Scientist: The target is an SseB family protein from Absicoccus: MLRAVWLFFTRRVMSLTNQIQSYMQEPTKTKLADTLILLCQNSLWMPMTILPKSGIKKVPDELIKGDRSYIPLFTDRKEIKDAYYNEFFWVRVSLPDLVDQYDAFVIDPFTTNFVIEKDLIEVIRQSRKEE

The starting binder is a nanobody, numbered sequentially along its chain: QVQLVESGGGLVQAGGSLRLSCAASGSISDIESMGWYRQAPGKQRELVAAINSGGKAVYADSVKGRFTLSRDNAKNTVYLQMNSLKPEDTAVYYCNVFSIRDYWGQGTQVTVSS

Predicted starting complex, target first:
Amino acid sequence: MLRAVWLFFTRRVMSLTNQIQSYMQEPTKTKLADTLILLCQNSLWMPMTILPKSGIKKVPDELIKGDRSYIPLFTDRKEIKDAYYNEFFWVRVSLPDLVDQYDAFVIDPFTTNFVIEKDLIEVIRQSRKEE
Amino acid sequence: QVQLVESGGGLVQAGGSLRLSCAASGSISDIESMGWYRQAPGKQRELVAAINSGGKAVYADSVKGRFTLSRDNAKNTVYLQMNSLKPEDTAVYYCNVFSIRDYWGQGTQVTVSS
Repeated sequence: MLRAVWLFFTRRVMSLTNQIQSYMQEPTKTKLADTLILLCQNSLWMPMTILPKSGIKKVPDELIKGDRSYIPLFTDRKEIKDAYYNEFFWVRVSLPDLVDQYDAFVIDPFTTNFVIEKDLIEVIRQSRKEE
Repeated sequence: QVQLVESGGGLVQAGGSLRLSCAASGSISDIESMGWYRQAPGKQRELVAAINSGGKAVYADSVKGRFTLSRDNAKNTVYLQMNSLKPEDTAVYYCNVFSIRDYWGQGTQVTVSS
């Protein structure tokens, strides 16, 4: 009982990261839908910096990929390199709360590197409205 | 969810010191970064100091060298040591756990008389 419960809890904590890895390795529409559902139901880490001029405004970090910038979000503390973690101030966020303000994200950029933009952002926006 | 308990405000003469405390309770996984903001009458709320779970702290230029922010991760508590207080430091001081949503407690009044 206790070992089975502990293994179940551990499996639940890792299921979001494993779900993303599964989708990235073998993409299907079903895996994508399941991945988006889990992403939207889970708290993610977002790196914040404080603009140096006055210390008043907090803004997310951005990663440049080609000609676009992406807000990095992390599924687990273990997905964040220690040097990067120590560089920023962190918040816990829900992806559905962000999609009105930002339109490009990268999930776990140091591992799975799952990009969310345009079409996927709109899917997330529409799923909130249909509730 | 996280609850914040602020303490340590009061009335002090210029040149004096105060120590503010903020204890956070709730899920530890939700408490990554904490800070103090202040708001004087007729002014916008401003960040005073912030500290991450690794102990990195930043300060507003107006308080650098006079204020020190520290953190006890075991107690989920931050402390703002305010030295060499000036009348310009008079404000309501608010503790904050960094979040996309702005949660503000009632705050604690700091009044510095000349």

How does it sit?

Colleague: The structures and binding effects here all come from prediction, with nothing measured. The binder gathers around the target's strand from F89 to V93. In CDR1, D30 forms a salt bridge with target R92, and S33 hydrogen-bonds to the target's W90 backbone. CDR2 covers target Y85 through F89, while CDR3 brings F98 and I100 against largely hydrophobic surface. Framework Y37 hydrogen-bonds to target K58.

Scientist: What does S33E/I51F/F98Y do? Binder S33 rests on target F89 and bonds to the W90 backbone, I51 grazes F89, and F98 lies against target I50, K58, F89 and V91.

Colleague: Predicted affinity falls sharply, and the variant has no reliable placement. Glutamate may be too long and charged for the spot beside the strand, but the other mutations add bulk too and could share the blame.

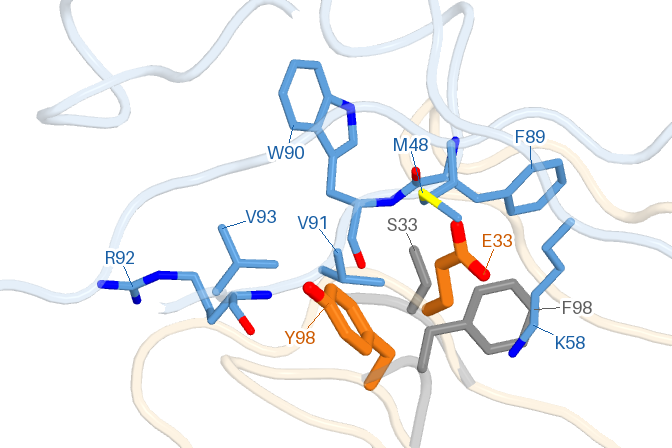
F98Y and S33E are overlaid on the starting pose near target K58, F89 and W90, with old side chains gray, new ones orange and target residues blue. These views use one predicted model apiece and draw its polar contacts as dashes; a bond that most other predictions lack is treated as absent in the text.

Scientist: And A57T/I100L? Binder A57 has no lasting contact, and I100 touches target L98.

Colleague: Predicted affinity is essentially unchanged, so the starting design remains the current lead. L100 reaches target V93 as well as L98, and T57 stays off the target. That hydrophobic patch seems to accept either isomer.

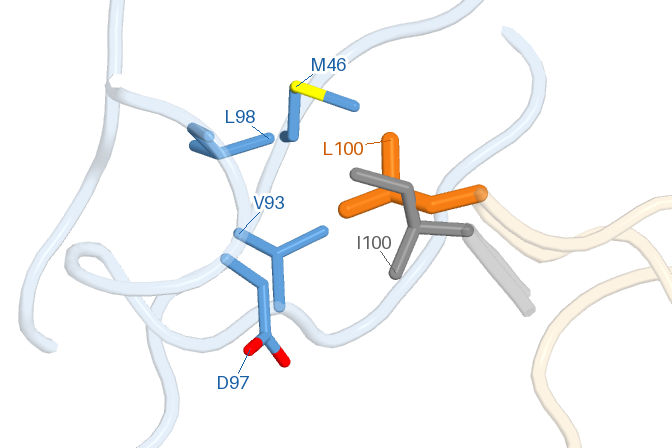
I100L is shown with target M46, V93, D97 and L98.

Scientist: What about E32D/A57T? Binder E32 hydrogen-bonds to target W45 and Y85 and leans on W45, W90 and R92, while A57 sits clear.

Colleague: This is a far better predicted binder and becomes the current lead. D32 nestles among target W45, Y85 and W90, keeping the bond to Y85, and T57 brushes F89. Binder N52 and K56 also gain contacts along target Y85 to F88. The shorter acid may let CDR2 settle closer. A57T was in the previous, neutral variant, which points toward D32 without isolating it.

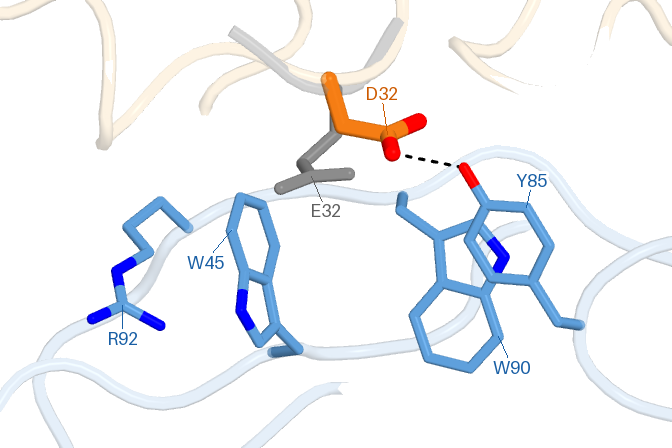
E32D is shown with target W45, Y85, W90 and R92.

Scientist: How does S33L/T57I fare? Binder S33 meets target F89 and the W90 backbone, and T57 only skims F89.

Colleague: It is a much poorer predicted binder, with no dependable pose. Leucine lacks a hydroxyl to offer the strand and may crowd it, though I57 could contribute.

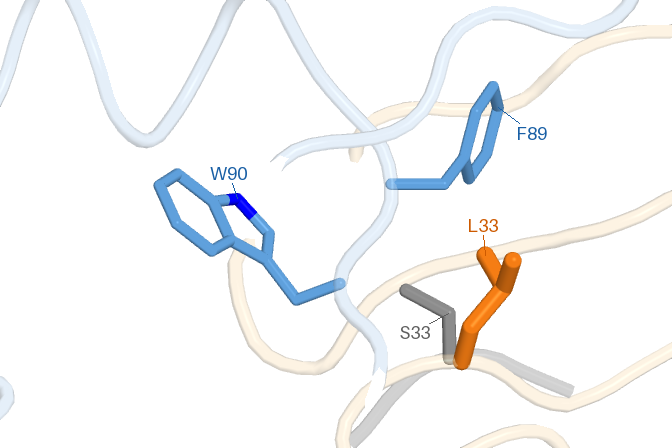
S33L is overlaid on the lead's pose beside target F89 and W90.

Scientist: Take S33R/V58D. Binder S33 and V58 both lie against target F89, and S33 has its bond to W90.

Colleague: Predicted affinity drops steeply, and the model cannot settle on an arrangement. Both mutations put charge beside an aromatic ring, where shedding water is probably costly.

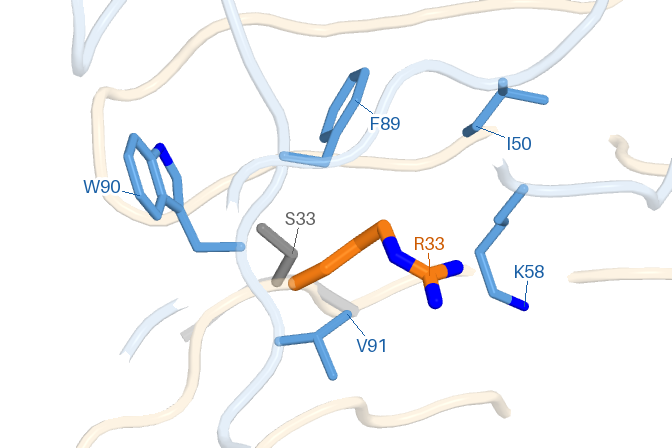
S33R is overlaid on the lead's pose near target I50, K58, F89 and W90.

Scientist: What happens with S99G/I100L? Binder S99 grazes target V91, and I100 now contacts target V93 and L98.

Colleague: Predicted affinity rises, making this the current lead. G99 and L100 touch the same residues as their predecessors, so contacts don't explain the gain. Glycine might help the loop seat leucine, but that is a guess.

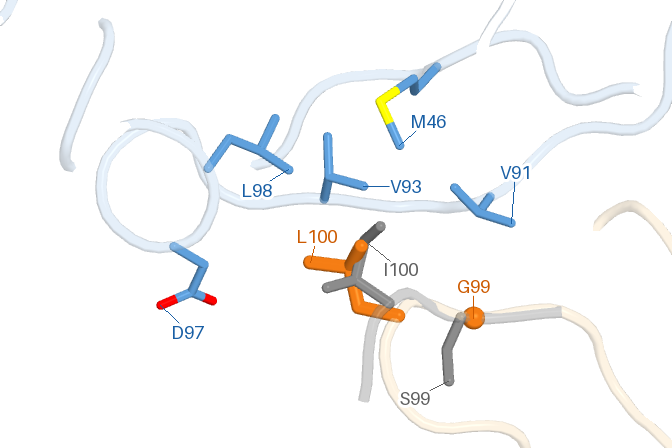
I100L and S99G are shown with target M46, V91, V93 and L98.

Scientist: And T57A/L100V? Binder T57 brushes target F89, and L100 covers target V93 and L98.

Colleague: That makes a poorer predicted binder. A57 still brushes F89. V100 keeps V93 and adds a backbone hydrogen bond with target R92, but loses L98, plausibly because valine is too short. Binder S53 also loses its backbone bond to target Y85, and K56 leaves F88, so CDR2 may matter too.

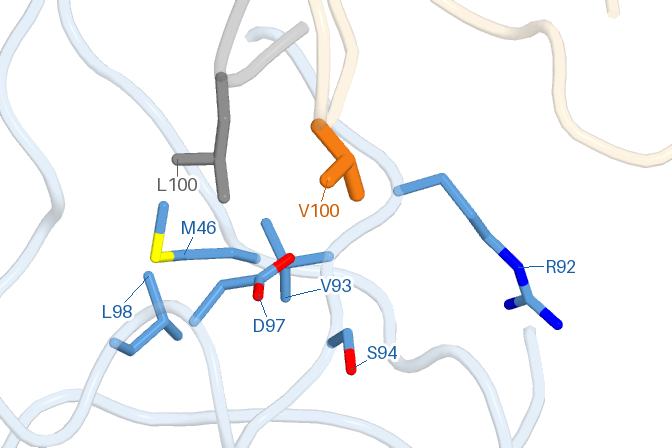
L100V is shown with target R92, V93 and L98.

Scientist: What of S33R/G99R? Binder S33 sits at target F89 and W90, and G99 lightly touches V91.

Colleague: Predicted affinity falls a long way, and no trustworthy pose emerges. Long, positive side chains may struggle for room near target K58 and R92, which are positive themselves.

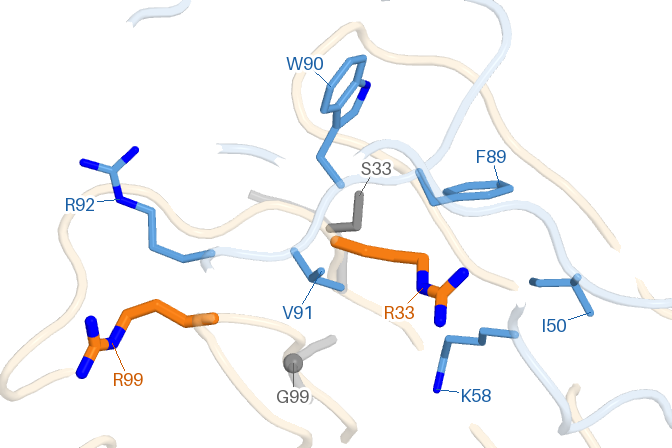
S33R and G99R are overlaid on the lead's pose near target K58, F89, V91 and R92.

Scientist: Consider A50P/S53N. Binder A50 touches target F89, and S53 hydrogen-bonds to target Y85 through both backbone and side chain.

Colleague: The variant is a poorer predicted binder. P50 contacts target I50, I56 and F89, while N53 rests on Y85 without those bonds. Binder L47 and F98 both lose target I50, and K56 loses F88. Proline may shift the fit, gaining local contacts at its neighbors' expense, though the mutations aren't separated.

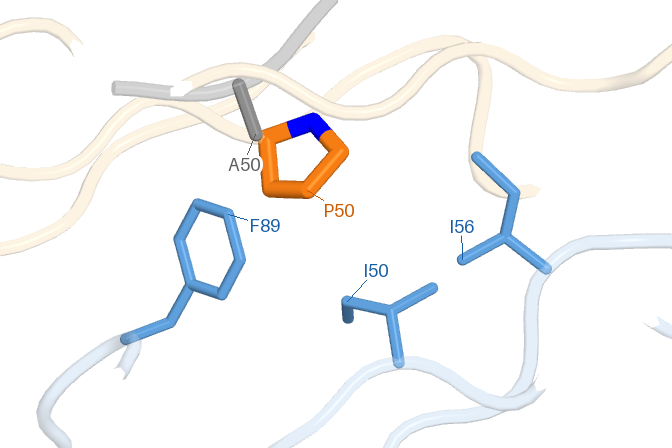
A50P is shown with target I50, I56 and F89.

Scientist: How about D32S/S53Y/G54A? Binder D32 sits among target W45, Y85 and W90, and it hydrogen-bonds to Y85, as do S53 and G54.

Colleague: Predicted affinity is far lower. S32 only grazes target W90, Y53 grazes Y85, and A54 grazes Y85 and N86. Dismantling the hydrogen bonds around Y85 is the likely cause, with no single mutation identifiable as responsible.

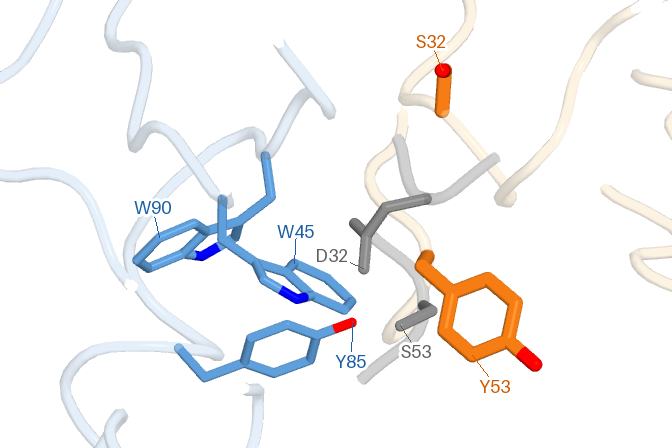
D32S and S53Y are shown with target W45, Y85 and W90.

Scientist: And S33M/G54V/F98E? Binder S33 meets target F89 and W90, G54's backbone bonds to Y85, and F98 contacts target I50, K58 and F89.

Colleague: It is a much poorer predicted binder. M33 reaches target I50, K58 and F89 but loses the W90 bond. V54 touches Y85 and N86 without a hydrogen bond, and E98 pairs with K58 and touches V91. Binder D32 also comes away from target W45 and Y85. The new salt bridge apparently cannot repay the lost aromatic packing and hydrogen bonds.

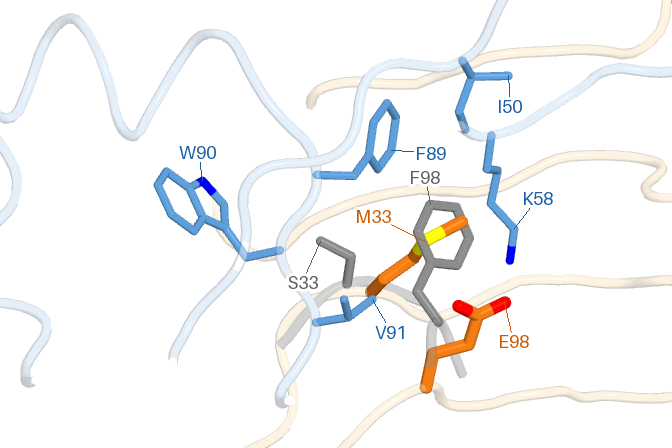
F98E and S33M are shown with target I50, K58, F89 and W90.

Scientist: What does S29A/S53N/K56F do? Binder S29 skims target W45, S53 bonds to Y85, and K56 lies along target N86, E87, F88 and F89.

Colleague: This is a better predicted binder and takes over as the current lead. A29 still skims W45, N53 keeps the backbone bond to Y85, and F56 covers the same stretch as lysine. A rigid ring may suit that partly aromatic surface better, though the credit is shared. N53 also appeared alongside P50, so asparagine seems an unlikely sole cause of that earlier decline.

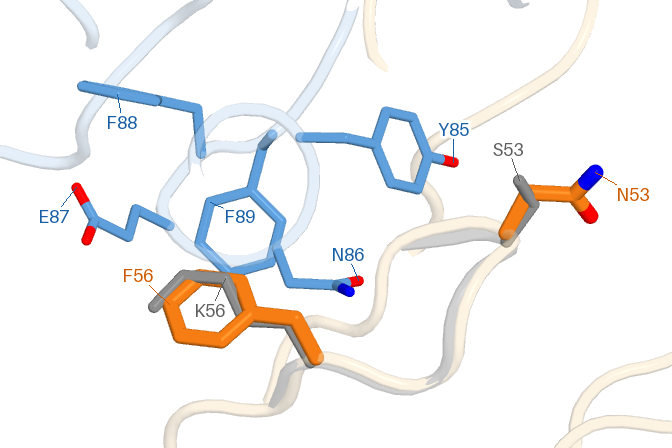
K56F and S53N are shown with target Y85 through F89.

Scientist: Take D30N/F98L/G99V. Binder D30 forms a salt bridge with target R92, F98 contacts target I50, K58 and F89, and G99 grazes V91.

Colleague: Predicted affinity falls. N30 holds R92 by a neutral hydrogen bond, L98 keeps I50 and F89 but loses K58, and V99's backbone bonds to K58. Losing the charge pair or the broad ring could each account for it.

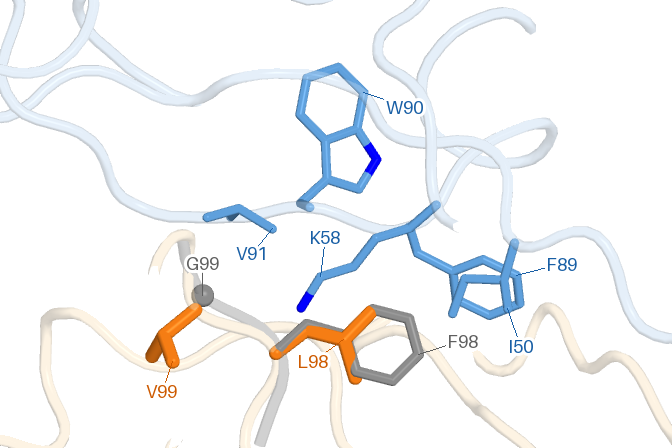
F98L and G99V are shown with target I50, K58, F89 and V91.

Scientist: What about I31N/F98R? Binder I31 brushes target W45, and F98 sits against target I50, K58 and F89.

Colleague: The variant is a far poorer predicted binder, and its placement is uncertain. Arginine would bring positive charge into a hydrophobic site next to K58. N31 might also unsettle CDR1.

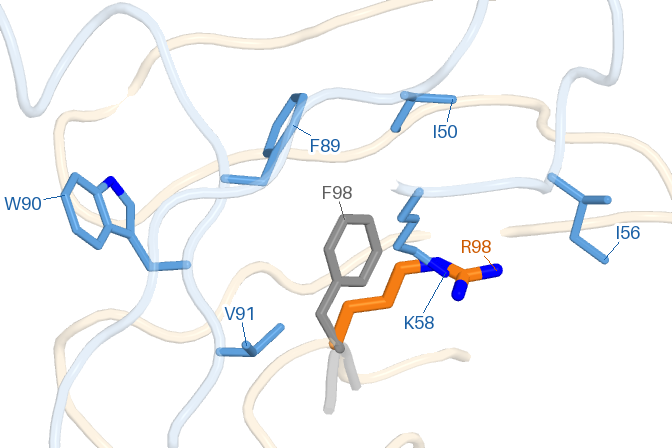
F98R is overlaid on the lead's pose near target I50, K58 and F89.

Scientist: And G99T/D102S? Binder G99 lightly touches target V91, and D102 forms a salt bridge with target K58.

Colleague: Predicted affinity holds about level, and the current lead stays. T99 touches V91 just as lightly, while S102 has no persistent partner. Neither the glycine nor that salt bridge looks essential, unless the mutations offset each other.

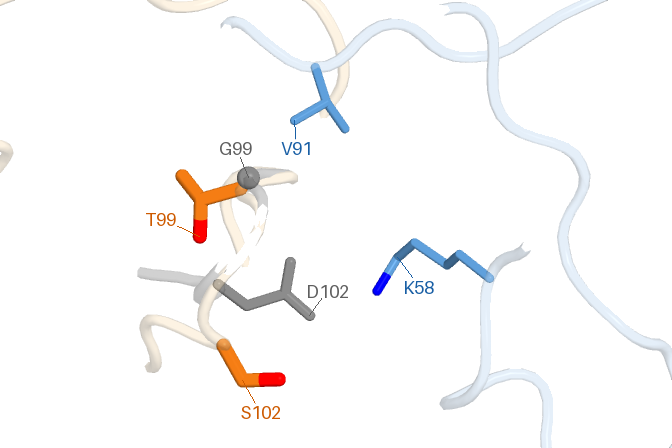
G99T and D102S are shown with target K58 and V91.

Scientist: How does N53S/D102R fare? Binder N53's backbone bonds to target Y85, and D102 pairs with target K58.

Colleague: Predicted affinity plunges, with no convincing pose. Earlier leads had S53, and serine was tolerated at 102, so arginine's bulk or its repulsion from K58 is the likelier cause.

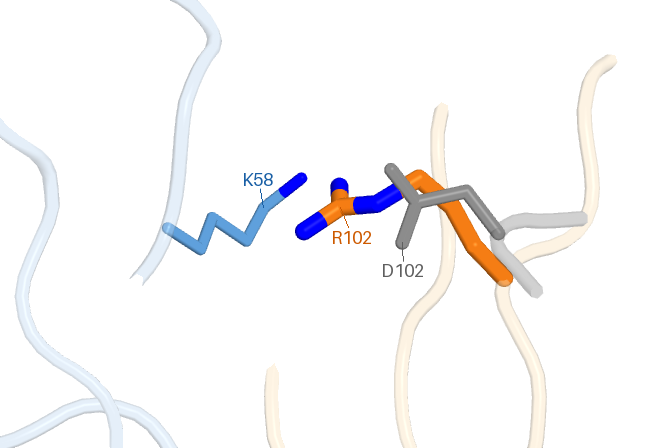
D102R is overlaid on the lead's pose beside target K58.

Scientist: What happens with S33T/F98W? Binder S33 touches target F89 and bonds to the W90 backbone, and F98 contacts target I50, K58 and F89.

Colleague: Predicted affinity is about the same, so the current lead is kept. T33 preserves serine's interactions and adds a backbone bond with W90. Binder W98 keeps phenylalanine's partners and reaches target M48, while L47 loses contact with target G55. Retaining a small hydroxyl and an aromatic ring probably explains the tolerance.

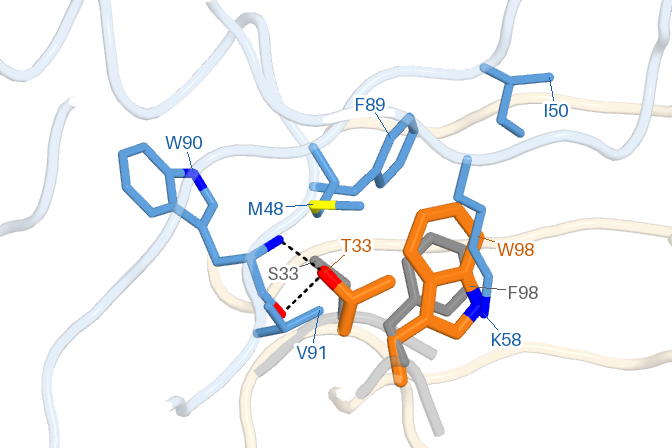
F98W and S33T are shown with target M48, I50, K58, F89 and W90.

Scientist: Which design comes out best overall?

Colleague: The one carrying S29A/E32D/S53N/K56F/A57T/S99G/I100L, a far better predicted binder than the start, with a confidently modelled interface: QVQLVESGGGLVQAGGSLRLSCAASGSIADIDSMGWYRQAPGKQRELVAAINNGGFTVYADSVKGRFTLSRDNAKNTVYLQMNSLKPEDTAVYYCNVFGLRDYWGQGTQVTVSS

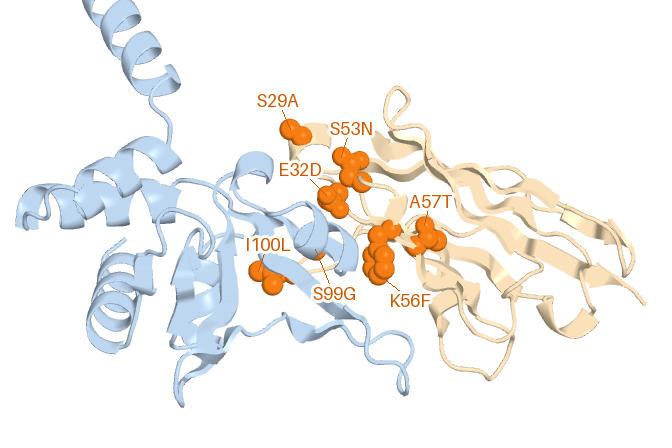
The final complex shows the target in pale blue and the binder in pale orange, with side chains that differ from the start as orange spheres.

Scientist: So what does this target want from a binder?

Colleague: The predictions favor surrounding target F89 with binder S33, A50, F56, V58 and F98. Position 33 suits a small hydroxyl, serine or threonine, that bonds to the target's W90 backbone, and 98 suits phenylalanine or tryptophan. They favor aspartate at 32 among the target's aromatics, with binder N52, N53 and G54 hydrogen-bonding to target Y85. An acid at 30 pairs with target R92, and a hydrophobic side chain such as leucine at 100 spans target V93 and L98.

They disfavor long or charged residues at 33, charge at 98, arginine at 99 or 102 near target K58, and changes that strip the bonds to Y85. Because the mutations came in groups, these preferences remain inferences.